A binder that pairs with exposed protein strands has two chemical tasks: it must replace the water around their backbone amides with hydrogen bonds of its own, and it must fit the mixture of greasy and polar side chains alongside. That was the problem posed by this site on a Ser/Thr protein phosphatase from Pseudomonadota. All structures and binding changes described here were predicted by computation rather than observed in experiments.

Target sequence: MIMMHQPPFSSGITCIDAYRCERGERLAEIVARYPAVERIVCGHIHRFMQLRFGGTLMCTAPSTTTAIALQLHPDACDASYIEPPALLLHHWKSDMGLITHWVPIGNFEGPFTFA

Starting minibinder, 67 residues: GHKKGRIRIFPLPDDLVILTFVVDPKPDGDPDEDYHPPSPLRNIERLAKRLEKQGLTVIIAPISPNQ

Computed backbone of the complex, before any changes:
Amino acid sequence: MIMMHQPPFSSGITCIDAYRCERGERLAEIVARYPAVERIVCGHIHRFMQLRFGGTLMCTAPSTTTAIALQLHPDACDASYIEPPALLLHHWKSDMGLITHWVPIGNFEGPFTFA
Amino acid sequence: GHKKGRIRIFPLPDDLVILTFVVDPKPDGDPDEDYHPPSPLRNIERLAKRLEKQGLTVIIAPISPNQ
């Protein structure tokens, strides 16, 4: 798994795409040479997203505080939203590969057994 | 040059769990956002301890919010 700060792709959220990593195509070519790379995780956006990148799966990590506002039209103003704090849990199992869970952070009721 | 685009590489042994999240740069004392809930770090540490008790190796890997 590779972790980096700035994403190398355009998210479709115009205000945040101005800060994306330059040379994303070069990074994709480099990553494609290493099929053992199971995941790339980026920060910066403060919103969970995922896409194919360089022949692997890339995710952006959620924030513990605020998220970039989900505004997809090109004229959207810069904004943030207070969404539930969360993390990504990446679990490696050699028989199944890398499994990524989106996990909210907080105190929640349960577990409740199914019986 | 400059410190940009830090890259960390995590090898993946069996029973490894990596927790990734963006950290808030709040600790430099900007009080107008004191509306924020209590720090989630205690909840993250409790999750990590529960997973370790299940026999998993846990890495807490916060992602810097700047640059």

The binder's first strand paired through R8 and F10 with target M3 and M1. Its second strand, from L16 to V22, made backbone hydrogen bonds to target W92, H90, L88, P62 and T64, while its helix rested against target L87 and I105. Each mutant was compared with the baseline, the best design up to that point, and every swap was in the binder.

R8F/T20N ranked lower than the starting design. Binder R8 had lain against target M3, while T20 had touched target V41 and hydrogen-bonded to target H90. The mutant could not be placed reliably on the target, so its contacts were unknown. Asparagine favors strands less than threonine does, but either swap could have been responsible.

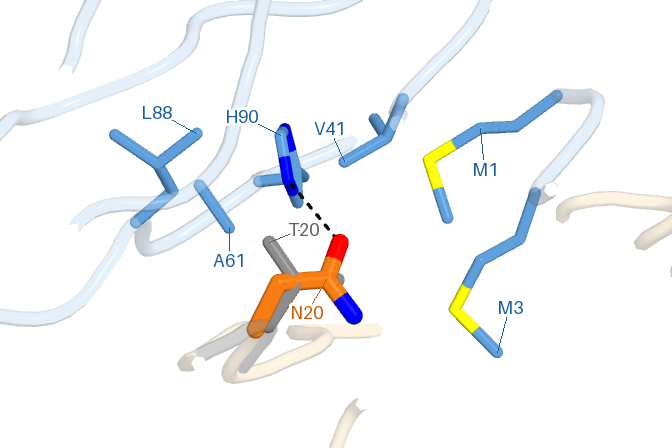
T20N beside target M1, M3, V41, L88 and H90, with the old side chain gray, the new one orange and target residues blue. In every panel, a dashed line is a polar contact in that particular model; the text follows the consensus of the predictions, so the two can differ.

K3R/G5P was predicted to be beneficial and became the baseline. Neither loop position had held a steady target contact. Afterward, binder R3 only grazed target Q6, and P5 still had no regular partner. Proline may have stiffened the loop, but the contacts did not explain the gain.

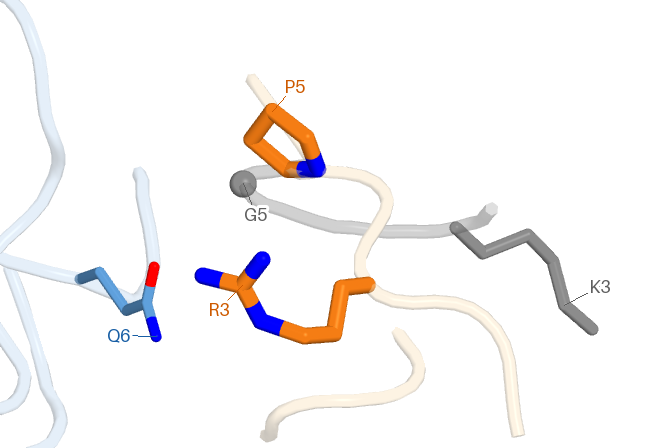
K3R/G5P near target Q6, with the old binder laid onto the new pose.

With R6K/P65E, computed binding stayed about level, and the baseline stood. Binder K6 skimmed target M3, M4 and H5 as arginine had. In another loop, E65 retained proline's contact with target H5 and added hydrogen bonds to target H5 and H46. Stripping water from a carboxylate is costly, which may have offset those bonds.

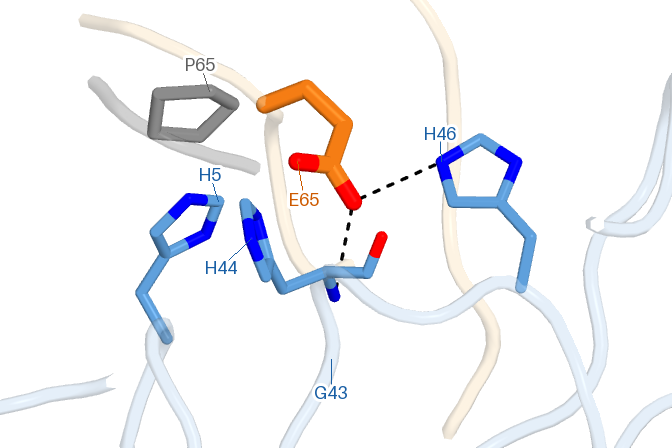
P65E with target H5, G43, H44 and H46.

F10M/V17N was predicted to be severely damaging. Binder F10 had covered target M1 and M3, and V17 had sat against target L89 and H91. No dependable model of the mutant complex emerged. Removing an aromatic ring from one strand and making the other more polar plausibly undermined both, although the effects could not be separated.

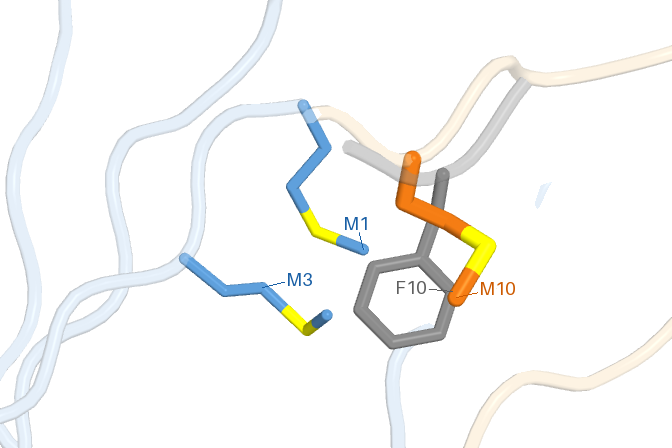
F10M with target M1 and M3.

R6W/D14Y was predicted to be neutral and was set aside. Tryptophan lay more fully against target M3, M4 and H5 than arginine had. Tyrosine, however, gave up aspartate's hydrogen bonds to target S94, and binder L56 lost contact with target H91. A gain in one loop may have balanced a loss in the other.

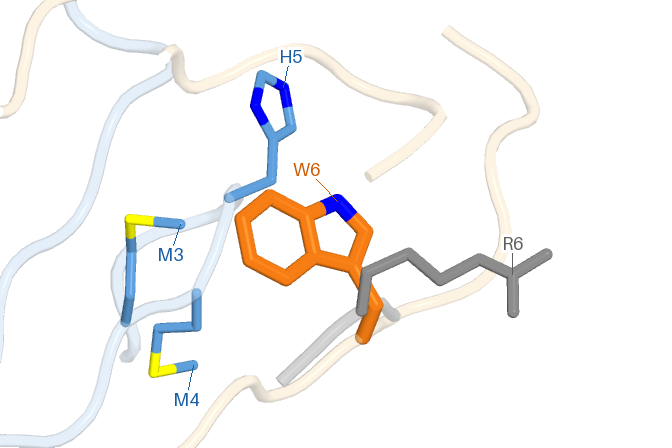
R6W with target M3, M4 and H5.

Computed binding went down with F21M/P62E. Binder M21 still met target T64 and L87, and E62 in the third strand remained at the fringe of target M3. In the helix, however, binder N43 lost target I105 and binder I44 lost target L87. The rigid phenylalanine or proline may have helped hold the binder in shape.

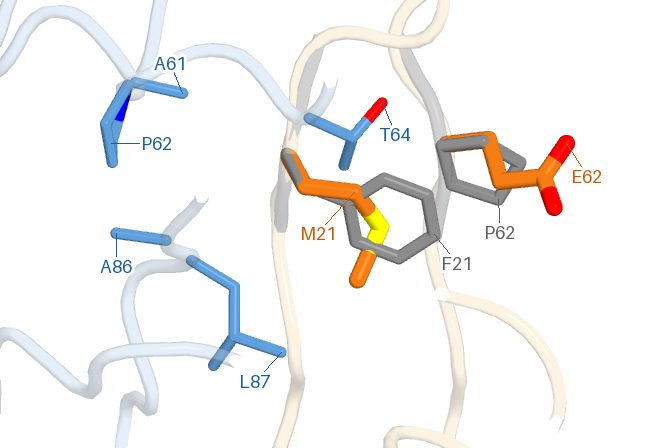
F21M/P62E with target A61, P62, T64, A86 and L87.

L16Y/K26I was inferior by the score. Tyrosine lacked the backbone hydrogen bond that leucine had made to target W92, and nearby binder L12 lost its own bond to that residue and its contact with target E38. Loop position 26 stayed peripheral. The bulky ring may have displaced the start of the second strand, a cost that new contacts elsewhere apparently did not repay.

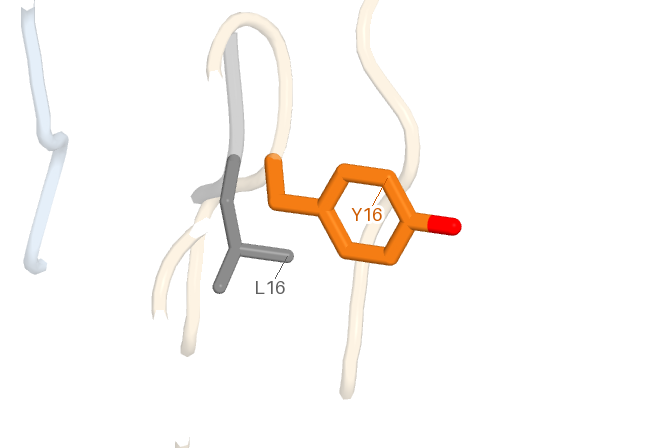
L16Y, with no target residue close enough to be drawn.

L12V/R46K ranked far lower. The shorter valine still touched target W92 but lost leucine's backbone bond to it and no longer reached target E38. In the helix, lysine did not reproduce arginine's hydrogen bond to target N107. Binder F10 also lost its backbone pairing with target M1, suggesting that the disturbance spread beyond the two swaps.

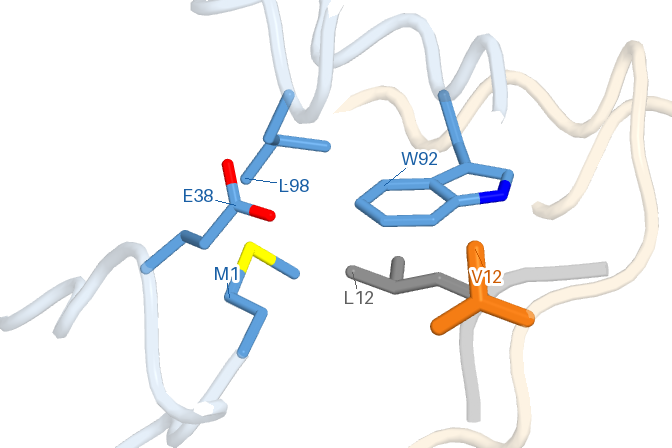
L12V with target M1, E38, W92 and L98.

Computed binding went up with P13K/D14E, and both swaps were carried forward. Binder K13, like proline, only brushed target W92. Binder E14 preserved the hydrogen bonds to target S94 and added a salt bridge to target K93, although binder L12 lost its backbone bond to target W92. Glutamate's extra methylene probably supplied the reach, but removing proline could also have helped the loop adjust.

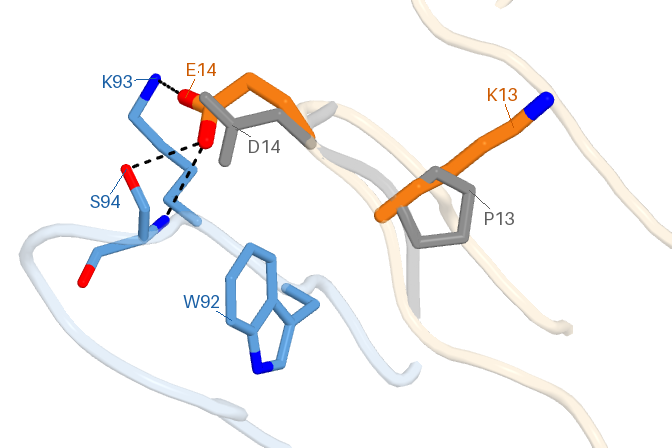
P13K/D14E with target W92, K93 and S94.

T20V/K26N was predicted to be tolerated, without displacing the baseline. Valine, nearly the shape of threonine, lost the hydrogen bond to target H90 but kept the backbone pairing with target L88 and gained contact with target M3. Binder N26 gave up a faint touch on target T66. A branched shape therefore seemed more important than a hydroxyl at position 20.

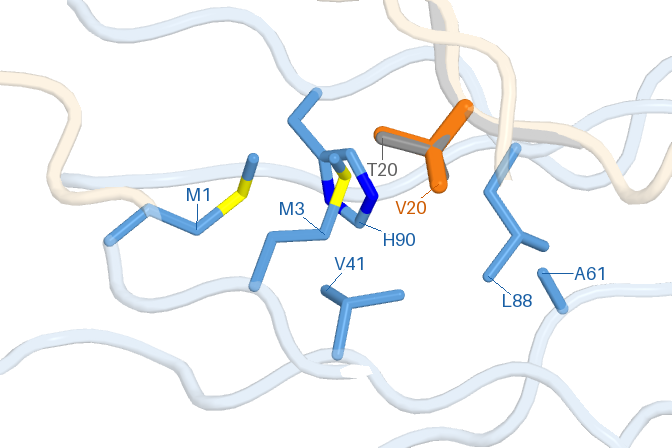
T20V with target M3, V41, L88 and H90.

I7T/N43S ranked about level and was not kept. Binder position 7 stayed at the margin of target I2, M3 and M4. In the helix, serine only grazed target I105, where asparagine had rested on both that residue and target G106. Those helix contacts appeared to contribute little.

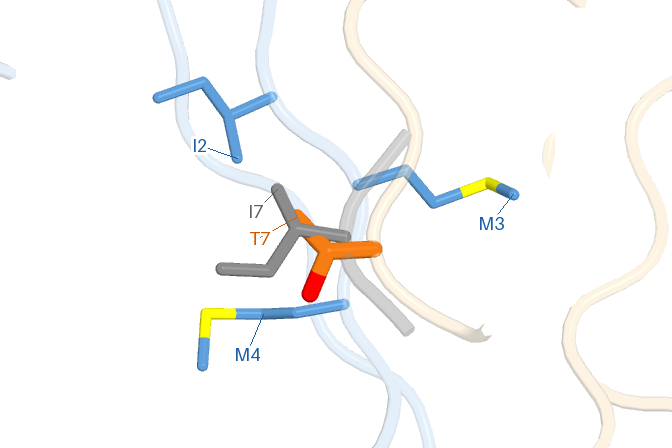
I7T with target I2, M3 and M4.

I7M/R8E left computed binding essentially unchanged, so the baseline remained. Methionine settled against target I2, while glutamate maintained arginine's backbone bond and contact with target M3. Tolerance of a charge reversal suggested that strand pairing mattered more than charge at binder position 8.

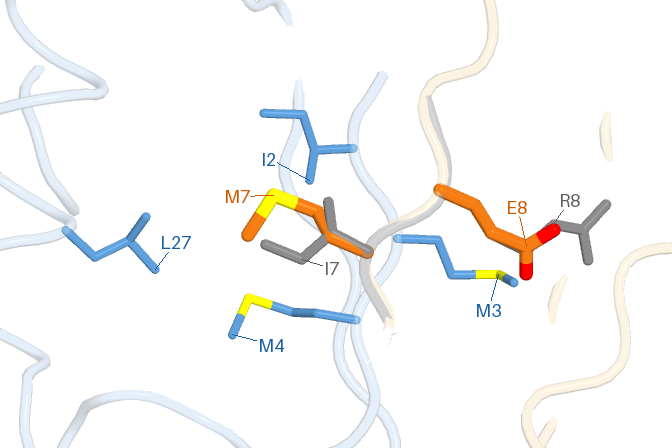
I7M/R8E with target I2, M3, M4 and L27.

E14D/V22S was neither superior nor inferior by the score and was set aside. Aspartate kept the bonds to target S94 but lost the salt bridge to target K93. Serine surrendered much of valine's packing, retaining target H46, and hydrogen-bonded to the backbone of target A61. The two effects could each have been small, or could have cancelled.

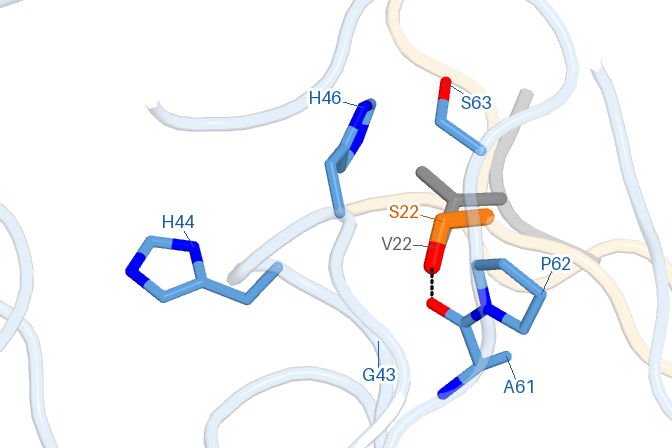
V22S with target G43, H46, A61, P62 and S63.

E14K/L51A was predicted to be deleterious. Lysine lost glutamate's links to target K93 and S94, and neighboring binder D15 lost both its salt bridge to target K93 and its backbone bond to target W92. Repulsion between the lysines was a reasonable explanation, though alanine also removed a slight helix contact with target L89.

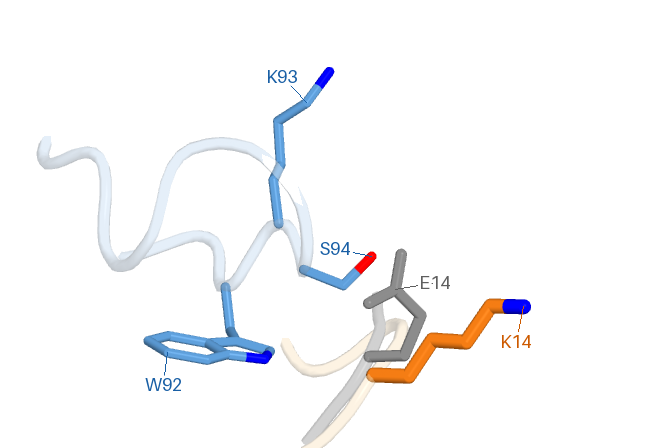
E14K with target W92, K93 and S94.

D15G/N43R ranked alongside the baseline and was not adopted. With glycine, the backbone bond to target W92 disappeared, as did the salt bridges from binder positions 14 and 15 to target K93. Arginine kept asparagine's helix contacts and added a hydrogen bond to target N107, which may have compensated.

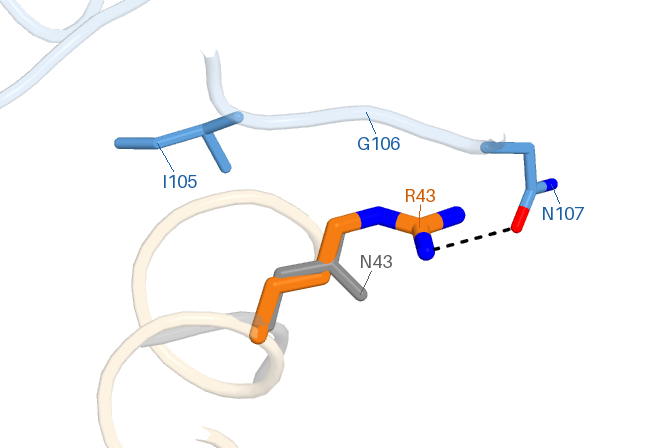
N43R with target I105, G106 and N107.

V22S/P40V was superior by the score and became the baseline. Serine again traded packing for a hydrogen bond to the backbone of target A61, while staying paired with target P62 and T64. In the helix, V40 added target P85 to proline's contacts with target T64 and I105. Binder Y35 also gained target T65, and binder I63 gained target V41 and C42. Since V22S had brought no gain alongside E14D, either P40V or the retained E14 may have made the difference; neither was tested alone.

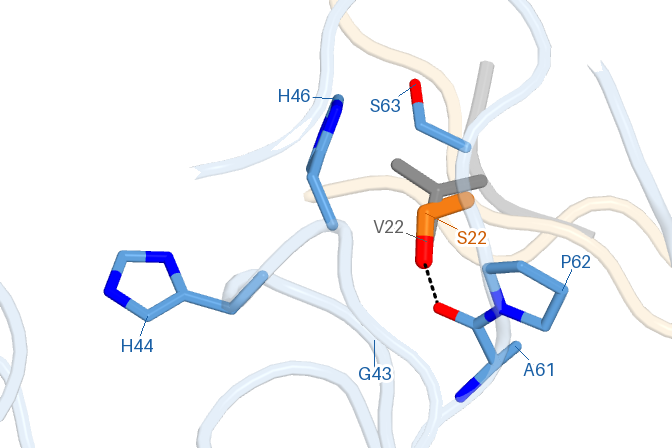
V22S with target G43, H44, H46, A61, P62 and S63.

Computed binding fell sharply with I18H/I44P. Histidine preserved isoleucine's contacts with target M1 and H90, while position 44 shifted from target I105 to target L87. Backbone bonds to target W92 and T64 vanished at opposite ends of the second strand. Proline, lacking an amide hydrogen, may have distorted the helix, although a polar histidine beside target M1 could also have been costly.

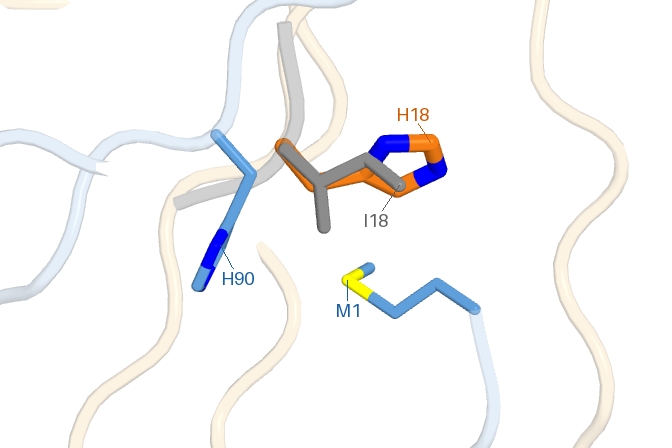
I18H with target M1 and H90.

D15G/L19F was predicted to be neutral, leaving the baseline in place. Glycine again lost aspartate's bonds to target W92 and K93. Phenylalanine covered target L87 and L89 as leucine had, while binder L47 lost target L87. A second level result with D15G suggested that this aspartate was dispensable.

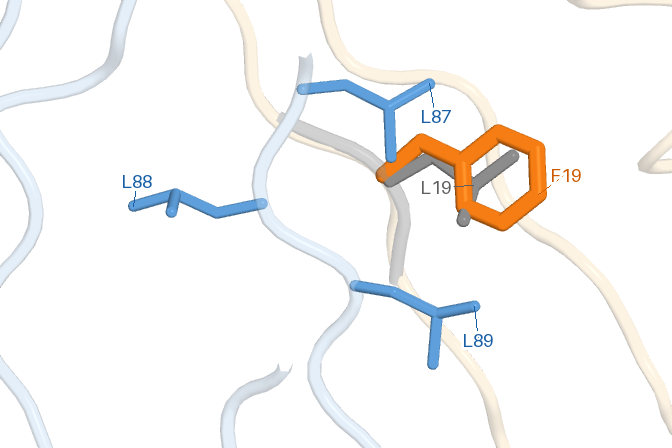
L19F with target L87, L88 and L89.

S22F/A61W ranked lower. Phenylalanine spread across target H5, G43, H44, H46 and S63 but could not make serine's hydrogen bond to target A61. Binder W61 met target M3 as alanine had. Meanwhile, binder R8, F10 and T20 lost packing against target M3, M1 and V41, respectively, as though the two large rings had pushed the strands out of position.

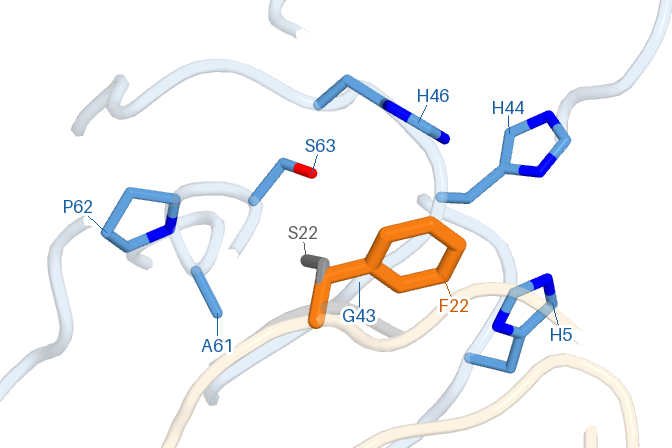
S22F with target H5, G43, H44, H46, A61 and S63.

The best design overall was therefore K3R/G5P/P13K/D14E/V22S/P40V. It ranked far higher than the starting design, and its interface was predicted with confidence.

Final sequence: GHRKPRIRIFPLKEDLVILTFSVDPKPDGDPDEDYHPPSVLRNIERLAKRLEKQGLTVIIAPISPNQ

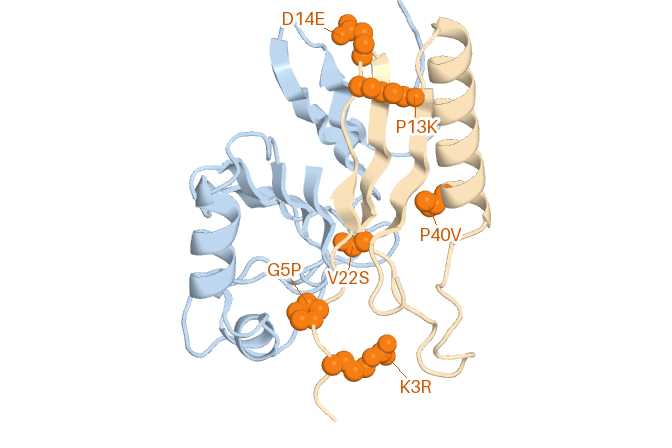
The final complex, with the target pale blue, the binder pale orange and side chains that differ from the start as orange spheres.

The predictions favored a binder that kept its backbone pairing with target M1 and M3 along one strand, and with target W92, H90, L88, P62 and T64 along another. Hydrophobic binder residues F10, L12, L16, V17, I18 and F21 lined this framework, and every mutant that altered one ranked lower, though always with a second swap present. Binder position 20 suited a small branched side chain, and position 19 accepted leucine or phenylalanine. The favored combination also placed glutamate at 14 beside target K93 and S94, a small serine at 22 against the target backbone, and valine at 40 against target T64, P85 and I105.

Binder positions 6, 7, 15 and 43 appeared permissive. With the caution that paired swaps demand, the predictions argued against lysine facing target K93, polar replacements at binder positions 17 and 18, proline at helix position 44, and large rings at 16, 22 or 61. Added contacts did not raise computed binding when the strands lost their fit.